# Substitutions in a minibinder against ribosome-binding factor A

The binder covers a surface of helices, strands and loops on ribosome-binding factor A from Bacteria division WOR-3, where hydrophobic side chains mingle with polar groups.

Target sequence: MQYRERRVADAIRDIVADIILTKIADPGVGFVTVTRCSLSRDLRNATIYFSAMGDEEERQRSLAHLEHARGFIRHQLGLRLKMKFLPDIHFELDEILAQEQRIGKLLDELNPKPETEPQPGNEENN

The binder has 85 residues and three helices, and starts as: MTEAERFEATRRRQEALADKLIAKAARPGGYSEAEVEQQIVLSTIVIRLLEARGVNTPLQRLKYRLNRRLNRAFRRRLREIRAAQ

Predicted starting complex, target first:
């Protein structure tokens, strides 16, 4: 039960992240990163946590624009996720990314092989 | 409005936001060291997701380019902050 909820929440997290990256052109969303998903025990409600670049005003604007796109995102999710009931989608800002261990874990999940160091010769990421 | 015109409007607004964020990052007192580190992690995550999926559409290419531009600017700022310590 708890294991099934986690697997479904991880799938929703990944699918919604993809939808935002590939289907959402609204510039008011800004630069956002989906970080996790919390799924209710009855599988009826999914909270998508994300972080947004910018100050508090810009982060709140990103939230408002994602909430406005909620119906579209839920529709796109439904095309990919087969569930008895498609959960309602809610967005929340994720303010907890400052923890070193959590940040490191997210990077490891996305890049299981260490990044190759830049060439000697003092090239900068410019 | 045509699709091409809509995409161009999106591009311009997204570039303007990136410019604003980069300008704030360059200012003394604009972002704390912790905020700069967070923005580096967040843009890195997006960059890696796009690389894994493939960067195949104009929207994907725009998001990829701008997140890389932001990532470089915040990494440059982090080096400046740490060099002043």
């Amino acid at each position: 039960m708890q294991y099934r909820e986690r697997r479904v929440a991880d799938a929703i997290r990944d699918i919604v992240a993809d939808i935002i990256l590939t289907k959402i052109a609204d510039p008011g969303v800004g630069f956002v990163t989906v970080t996790r998903c919390s799924l209710s025990r009855d599988l009826r409600n999914a909270t998508i946590y994300f972080s947004a670049m910018g100050d508090e005003e810009e982060r709140q604007r990103s939230l408002a624009h994602l909430e406005h796109a909620r119906g579209f995102i839920r529709h796109q999710l439904g095309l990919r996720l087969k569930m008895k009931f498609l959960p309602d989608i809610h967005f929340e800002l994720d303010e907890i990314l400052a923890q070193e261990q959590r940040i490191g874990k997210l990077l490891d999940e996305l890049n299981p092989k260490p990044e190759t160091e830049p060439q000697p010769g003092n090239e900068e990421n410019n | 409005m045509t699709e091409a015109e809509r995409f161009e409007a999106t591009r311009r607004r997204q570039e303007a936001l990136a410019d604003k964020l980069i300008a704030k990052a360059a200012r003394p007192g604009g972002y704390s060291e912790a905020e700069v580190e967070q923005q580096i992690v967040l843009s890195t995550i997006v960059i890696r997701l796009l690389e894994a999926r493939g960067v195949n559409t104009p929207l994907q290419r725009l998001k990829y380019r701008l997140n890389r531009r932001l990532n470089r600017a915040f990494r440059r700022r982090l080096r400046e902050i740490r060099a002043a310590q």

Every structure and every effect on binding here is a computational prediction, not a measurement.

## R53M and L59M

Binder R53, in helix 2, forms a salt bridge with target D18 near target R80, and binder L59, in helix 3, touches target A25. Would R53M with L59M improve the binder?

Probably not; the mutant looks worse. The pose shifts, with M53 only grazing target D14 and M59 meeting target L21 and T22. Either substitution could be responsible, and the starting sequence remains the working design.

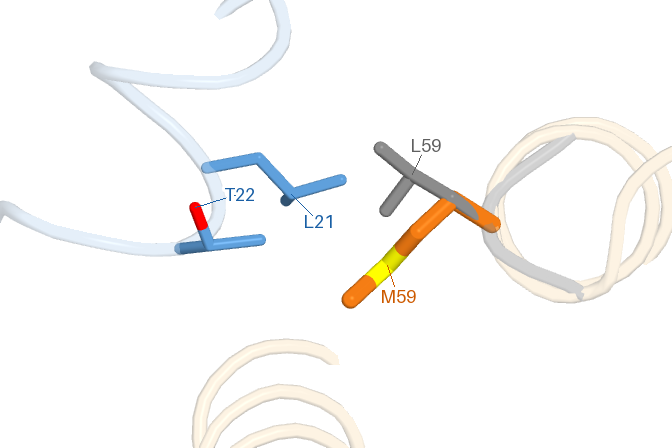
L59M beside target L21 and T22 (blue), with the old side chain gray, the new one orange and the old binder laid onto the new pose. Dashes in these pictures mark polar contacts in a single prediction; the text follows the consensus of the predictions, so the two can differ.

## R48P

Binder R48, in helix 2, rests against target L110 and N111. Is R48P an upgrade?

More of a sidegrade, by prediction, and it is dropped. Proline makes no lasting target contact, suggesting that the arginine's contacts are dispensable.

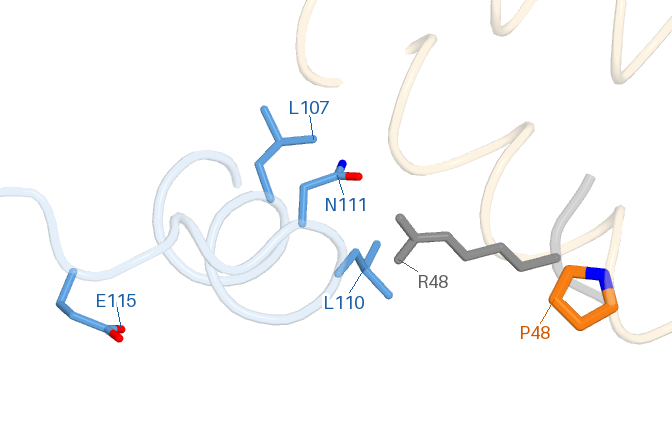
R48P with target L107, L110 and N111.

## R48K

Should R48K, which keeps the positive charge beside target L110 and N111, get priority?

There is no particular reason; predicted binding is unchanged. Lysine just brushes target L107 and N111, again implying that arginine adds little. R48 stays.

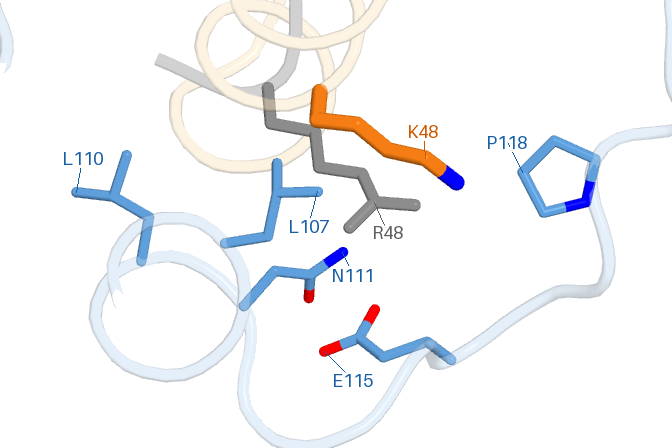
R48K with target L107, L110 and N111.

## Q14V and Q39Y

Binder Q14, in helix 1, touches target P27, and binder Q39, in helix 2, touches target M53. Would Q14V with Q39Y be a gain or a loss?

A large predicted loss, so both are discarded. V14 meets target L21, while Y39 keeps target M53 and hydrogen-bonds to the backbone of target A52. The pose shifts and helix 1 loses contacts with target A25, P27 and F31, which may explain the drop.

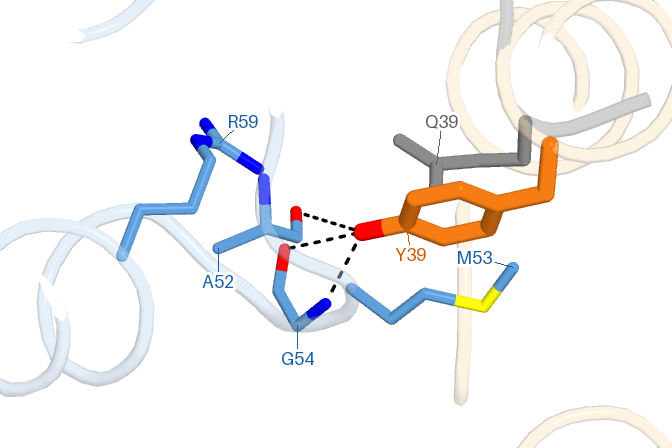
Q39Y with target A52, M53 and G54.

## K20V and N71H

Binder K20, in helix 1, pairs with target E58, while binder N71, in helix 3, has no steady partner. Does the K20V, N71H mutant gain or lose affinity?

It is predicted to lose affinity and is set aside. Neither new residue engages the target. The salt bridge disappears, as does binder L42's backbone hydrogen bond to target T33, and either loss could matter.

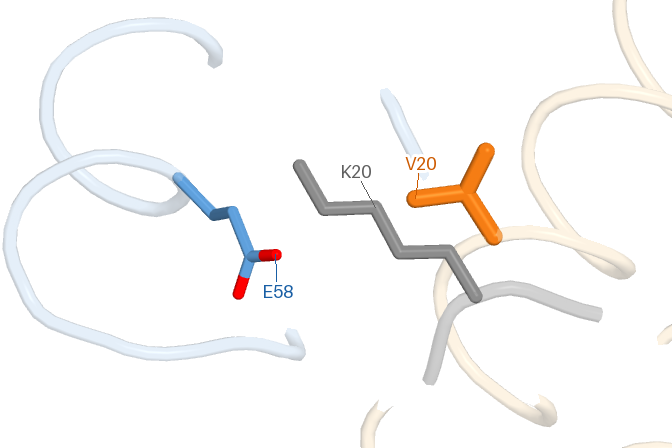
K20V with target E58.

## R72K and R79A

Binder R72 and R79, in helix 3, have no stable hold on the target. After R72K and R79A, is binding more or less avid?

Neither, in the prediction. The replacements also stay clear of the target, which probably explains the tie, and they are not kept.

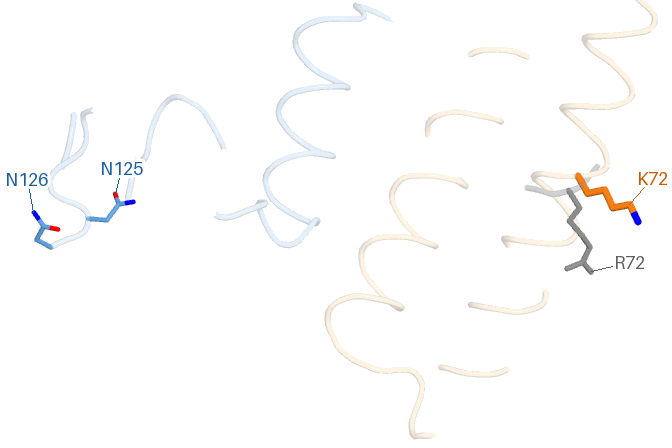
R72K with target N125 and N126.

## I45W and R75Q

Binder I45, in helix 2, lies against target T33, while binder R75, in helix 3, lacks a partner. Would I45W with R75Q make the binder better?

Probably not; it looks worse, and both are dropped. W45 still touches target T33 and Q75 remains free. Tryptophan may be too bulky here, but the contacts offer no clear explanation.

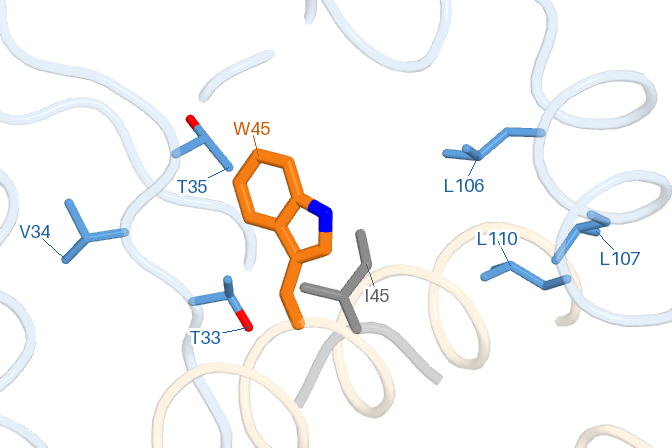
I45W with target T33, V34 and T35.

## R13D

Binder R13, in helix 1, leans on target P27. Is R13D an upgrade?

No, a predicted downgrade, so arginine stays. Aspartate still reaches target P27, but the pose moves. A negative charge may sit poorly by a loop that includes target D26.

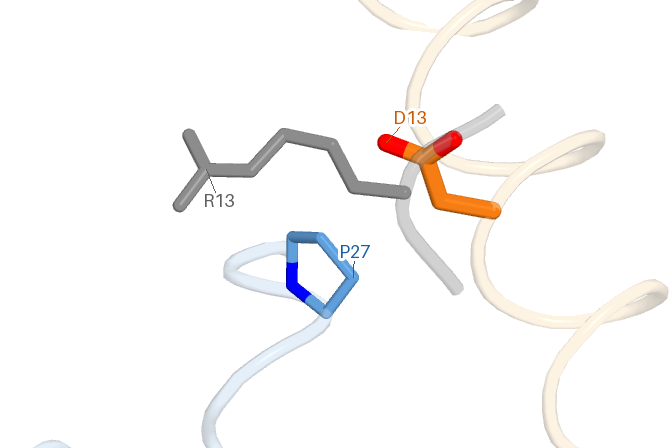
R13D with target P27.

## R48D and Q60A

Binder R48 contacts target L110 and N111, and binder Q60, in helix 3, contacts target T22. Should R48D with Q60A be prioritized?

Yes; predicted binding rises sharply, and this mutant becomes the working design. D48 has no steady partner and A60 only skims target T22. In the shifted pose, binder V41, V46 and L59 gain contacts with target L107, L21 and K23, respectively. The shorter side chains or the charge reversal may let the binder settle better, though neither substitution can be credited alone.

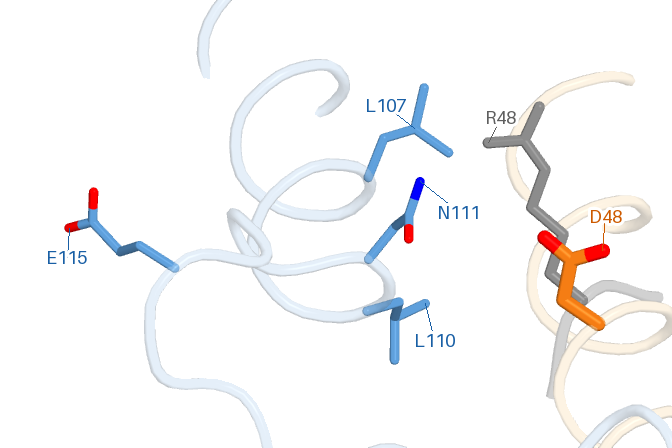
R48D with target L107, L110 and N111.

## Q14W and V46N

Binder Q14 touches target P27, and binder V46, in helix 2, touches target L21 and T33. Would Q14W with V46N be a gain or a loss?

A predicted gain, and both are carried forward. W14 spreads across target A25, D26, P27, G30 and F31, hydrogen-bonding to the A25 backbone. N46 keeps valine's contacts and adds hydrogen bonds to target T33 and the target V32 backbone. Both the broad ring and the well-paired amide plausibly help.

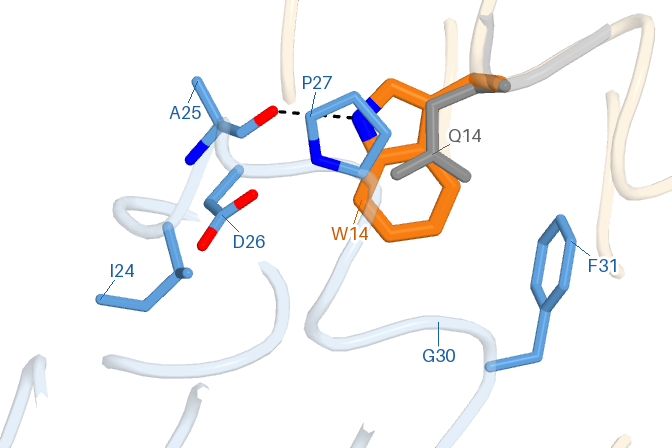
Q14W with target A25, P27 and F31, the old binder laid onto the new pose.

## N46D and R68I

Binder N46 bonds to target V32 and T33, while binder R68, in helix 3, grazes target E123, E124 and N126. Does N46D with R68I raise or lower affinity?

Computed affinity falls, so neither is kept. The pose shifts and I68 has no partner. D46 retains the bond to target T33 but loses target V32 and L21. Aspartate lacks asparagine's hydrogen-bond donor and is costly to bury, a possible cause.

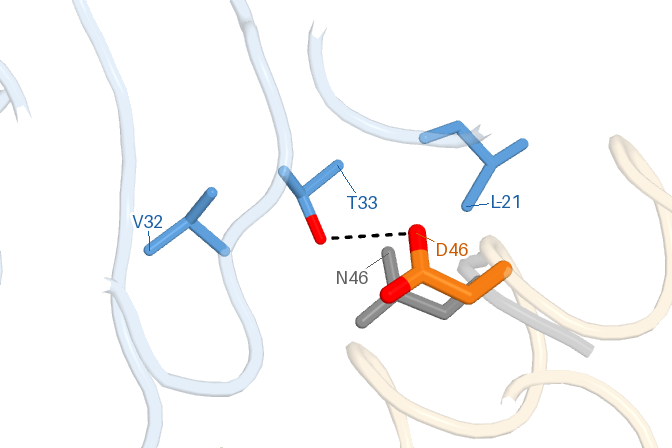
N46D with target L21, V32 and T33.

## K63Q

Binder K63, in helix 3, hydrogen-bonds to the backbone of target I20, L21 and I24. After K63Q, does the binder hold more or less avidly?

More avidly, by prediction, and Q63 joins the working design. It nestles against target L21 and bonds to that residue's backbone. As the pose shifts, binder T10 gains target D26 and P27, while binder W14 releases target A25 and D26. A neutral amide may be easier to bury here than a charge.

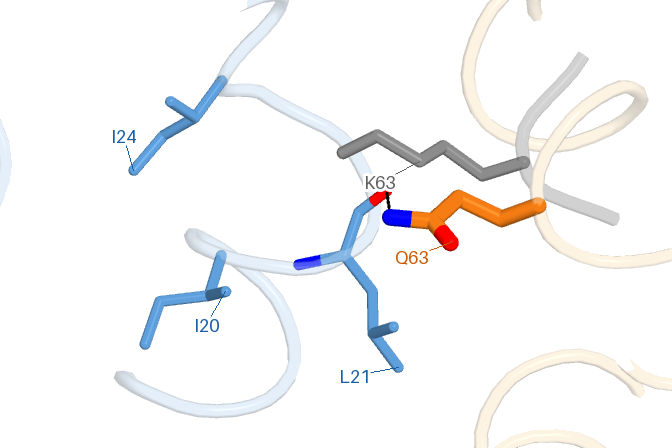
K63Q with target I20, L21 and I24.

## E35S and R53H

In helix 2, binder E35 touches target L97, while binder R53 touches target T22 and pairs with target D18. Would E35S with R53H improve the binder?

Probably not; it looks unchanged and is not adopted. S35 loses contact, but H53 keeps both partners and hydrogen-bonds to target D18, so the salt bridge seems replaceable.

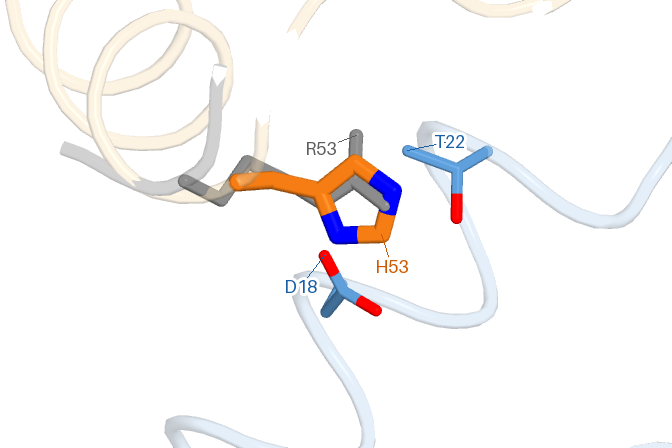
R53H with target D18 and T22.

## R6Q and R53V

Binder R6, in helix 1, touches target A25, and binder R53 spans target D18 and T22. Is R6Q with R53V an upgrade?

No, a predicted sidegrade, so both arginines stay. Q6 adds a hydrogen bond to the target A25 backbone, while V53 merely rests on target D18. The effects may be small or may cancel.

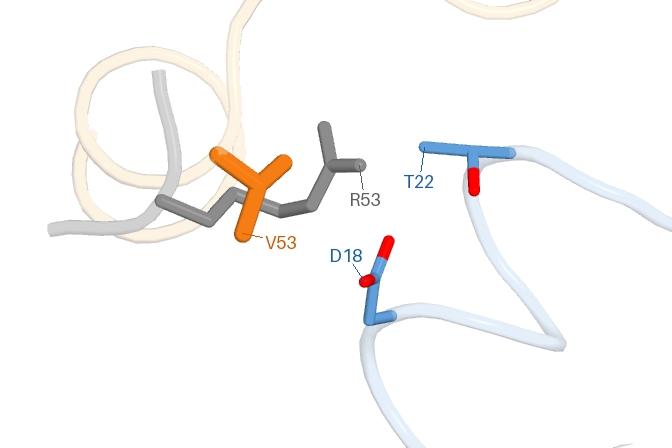
R53V with target D18 and T22.

## A34V and R68M

Binder A34, in helix 2, scarcely reaches target L97 and E100, and binder R68 now touches target P118. Does A34V with R68M deserve priority?

Not particularly; modelled binding is level, and the working design stands. V34 meets target E100 and M68 loses contact. Both positions appear peripheral.

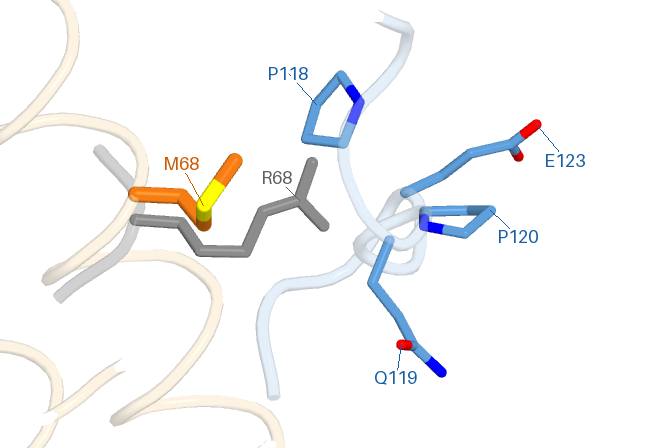
R68M with target P118, Q119 and P120.

## R72Y

Binder R72 also lies against target P118 now. Would R72Y be a gain or a loss?

Neither is predicted, so R72 remains. Tyrosine contacts target E115, T116 and E117, and binder R79 gains a salt bridge with target E115. This end of the target may be too flexible to reward such contacts.

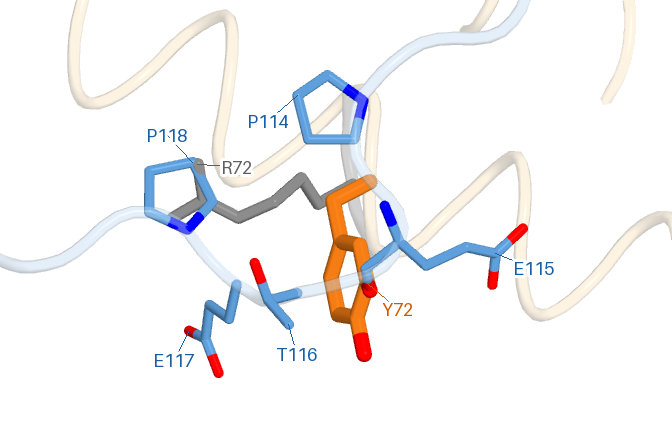
R72Y with target E115, T116 and E117.

## L49R

Binder L49, in helix 2, sits on target A17, D18 and L21. Does L49R gain or lose affinity?

Expected affinity holds steady, and leucine stays. Arginine keeps target A17 and L21 and hydrogen-bonds to the target V34 backbone, but repulsion from nearby target R13 may offset that bond.

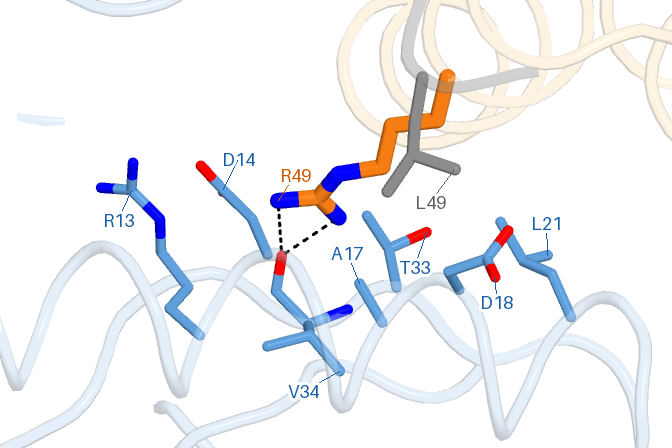
L49R with target R13, A17, L21 and V34.

## Q38V

Binder Q38, in helix 2, touches target I96 and L97 and hydrogen-bonds to the latter's backbone. Is binding more or less avid after Q38V?

Neither, as modelled, so Q38 is retained. Valine lies against target L97 and I103, perhaps making up for the lost bond with hydrophobic contact.

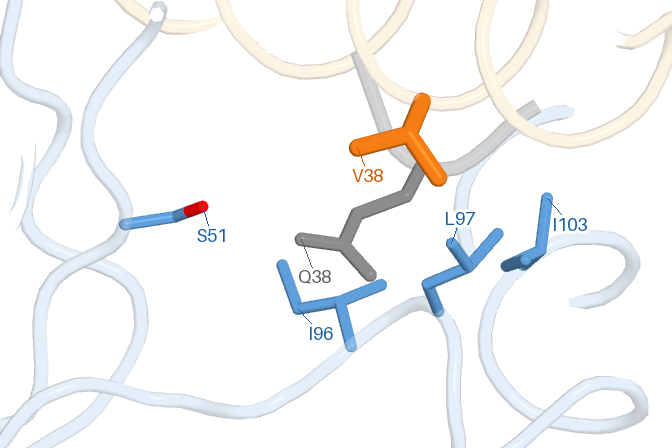
Q38V with target I96, L97 and I103.

## R6M

Binder R6 rests on target A25. Would R6M make the binder better?

Probably not; it looks unchanged and is left out. Methionine reaches target A25 and P27, and this position seems to need no charge.

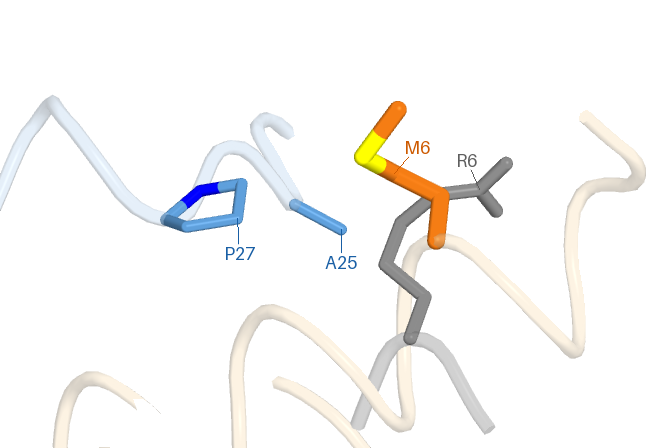
R6M with target A25 and P27.

## What the target wants

The best design carries Q14W, V46N, R48D, Q60A and K63Q. It is predicted to bind far better than the start, with a confidently modelled interface.

Final sequence: MTEAERFEATRRRWEALADKLIAKAARPGGYSEAEVEQQIVLSTINIDLLEARGVNTPLARLQYRLNRRLNRAFRRRLREIRAAQ

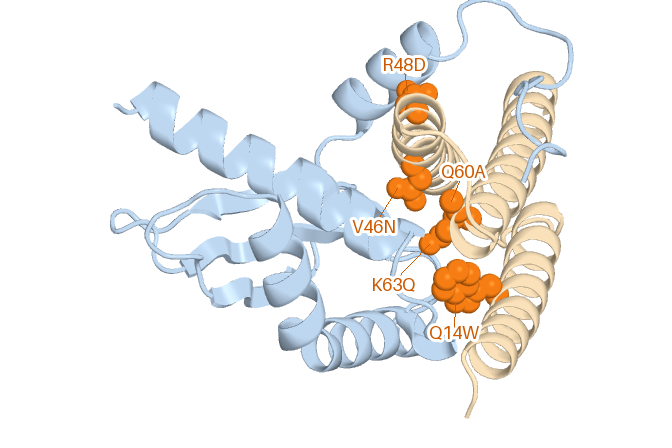
The final complex, with the target pale blue, the binder pale orange and side chains that differ from the start as orange spheres.

The predictions favor a binder that covers target F31 and M53 with hydrophobic side chains, here binder L17, A18, L21, L66 and L70, though these positions go untested. They favor tryptophan at binder position 14, over target P27 and F31, together with asparagine at binder position 46, bonded to target V32 and T33. Binder L42 and I45 also flank target T33. Glutamine is preferred to lysine at binder position 63, against target L21, and the short binder pair D48 and A60 brings the largest predicted gain.

The predictions disfavor aspartate at binder position 13 and, as pairs, R53M with L59M, K20V with N71H, I45W with R75Q, N46D with R68I, and especially Q14V with Q39Y. Binder positions 6, 38, 49 and 72 tolerate the substitutions tried. Overall, the modelled interface favors hydrophobic cover and neutral amides bonded to the backbone between target L21 and T33, while extra contacts near the target's C-terminus bring no evident benefit.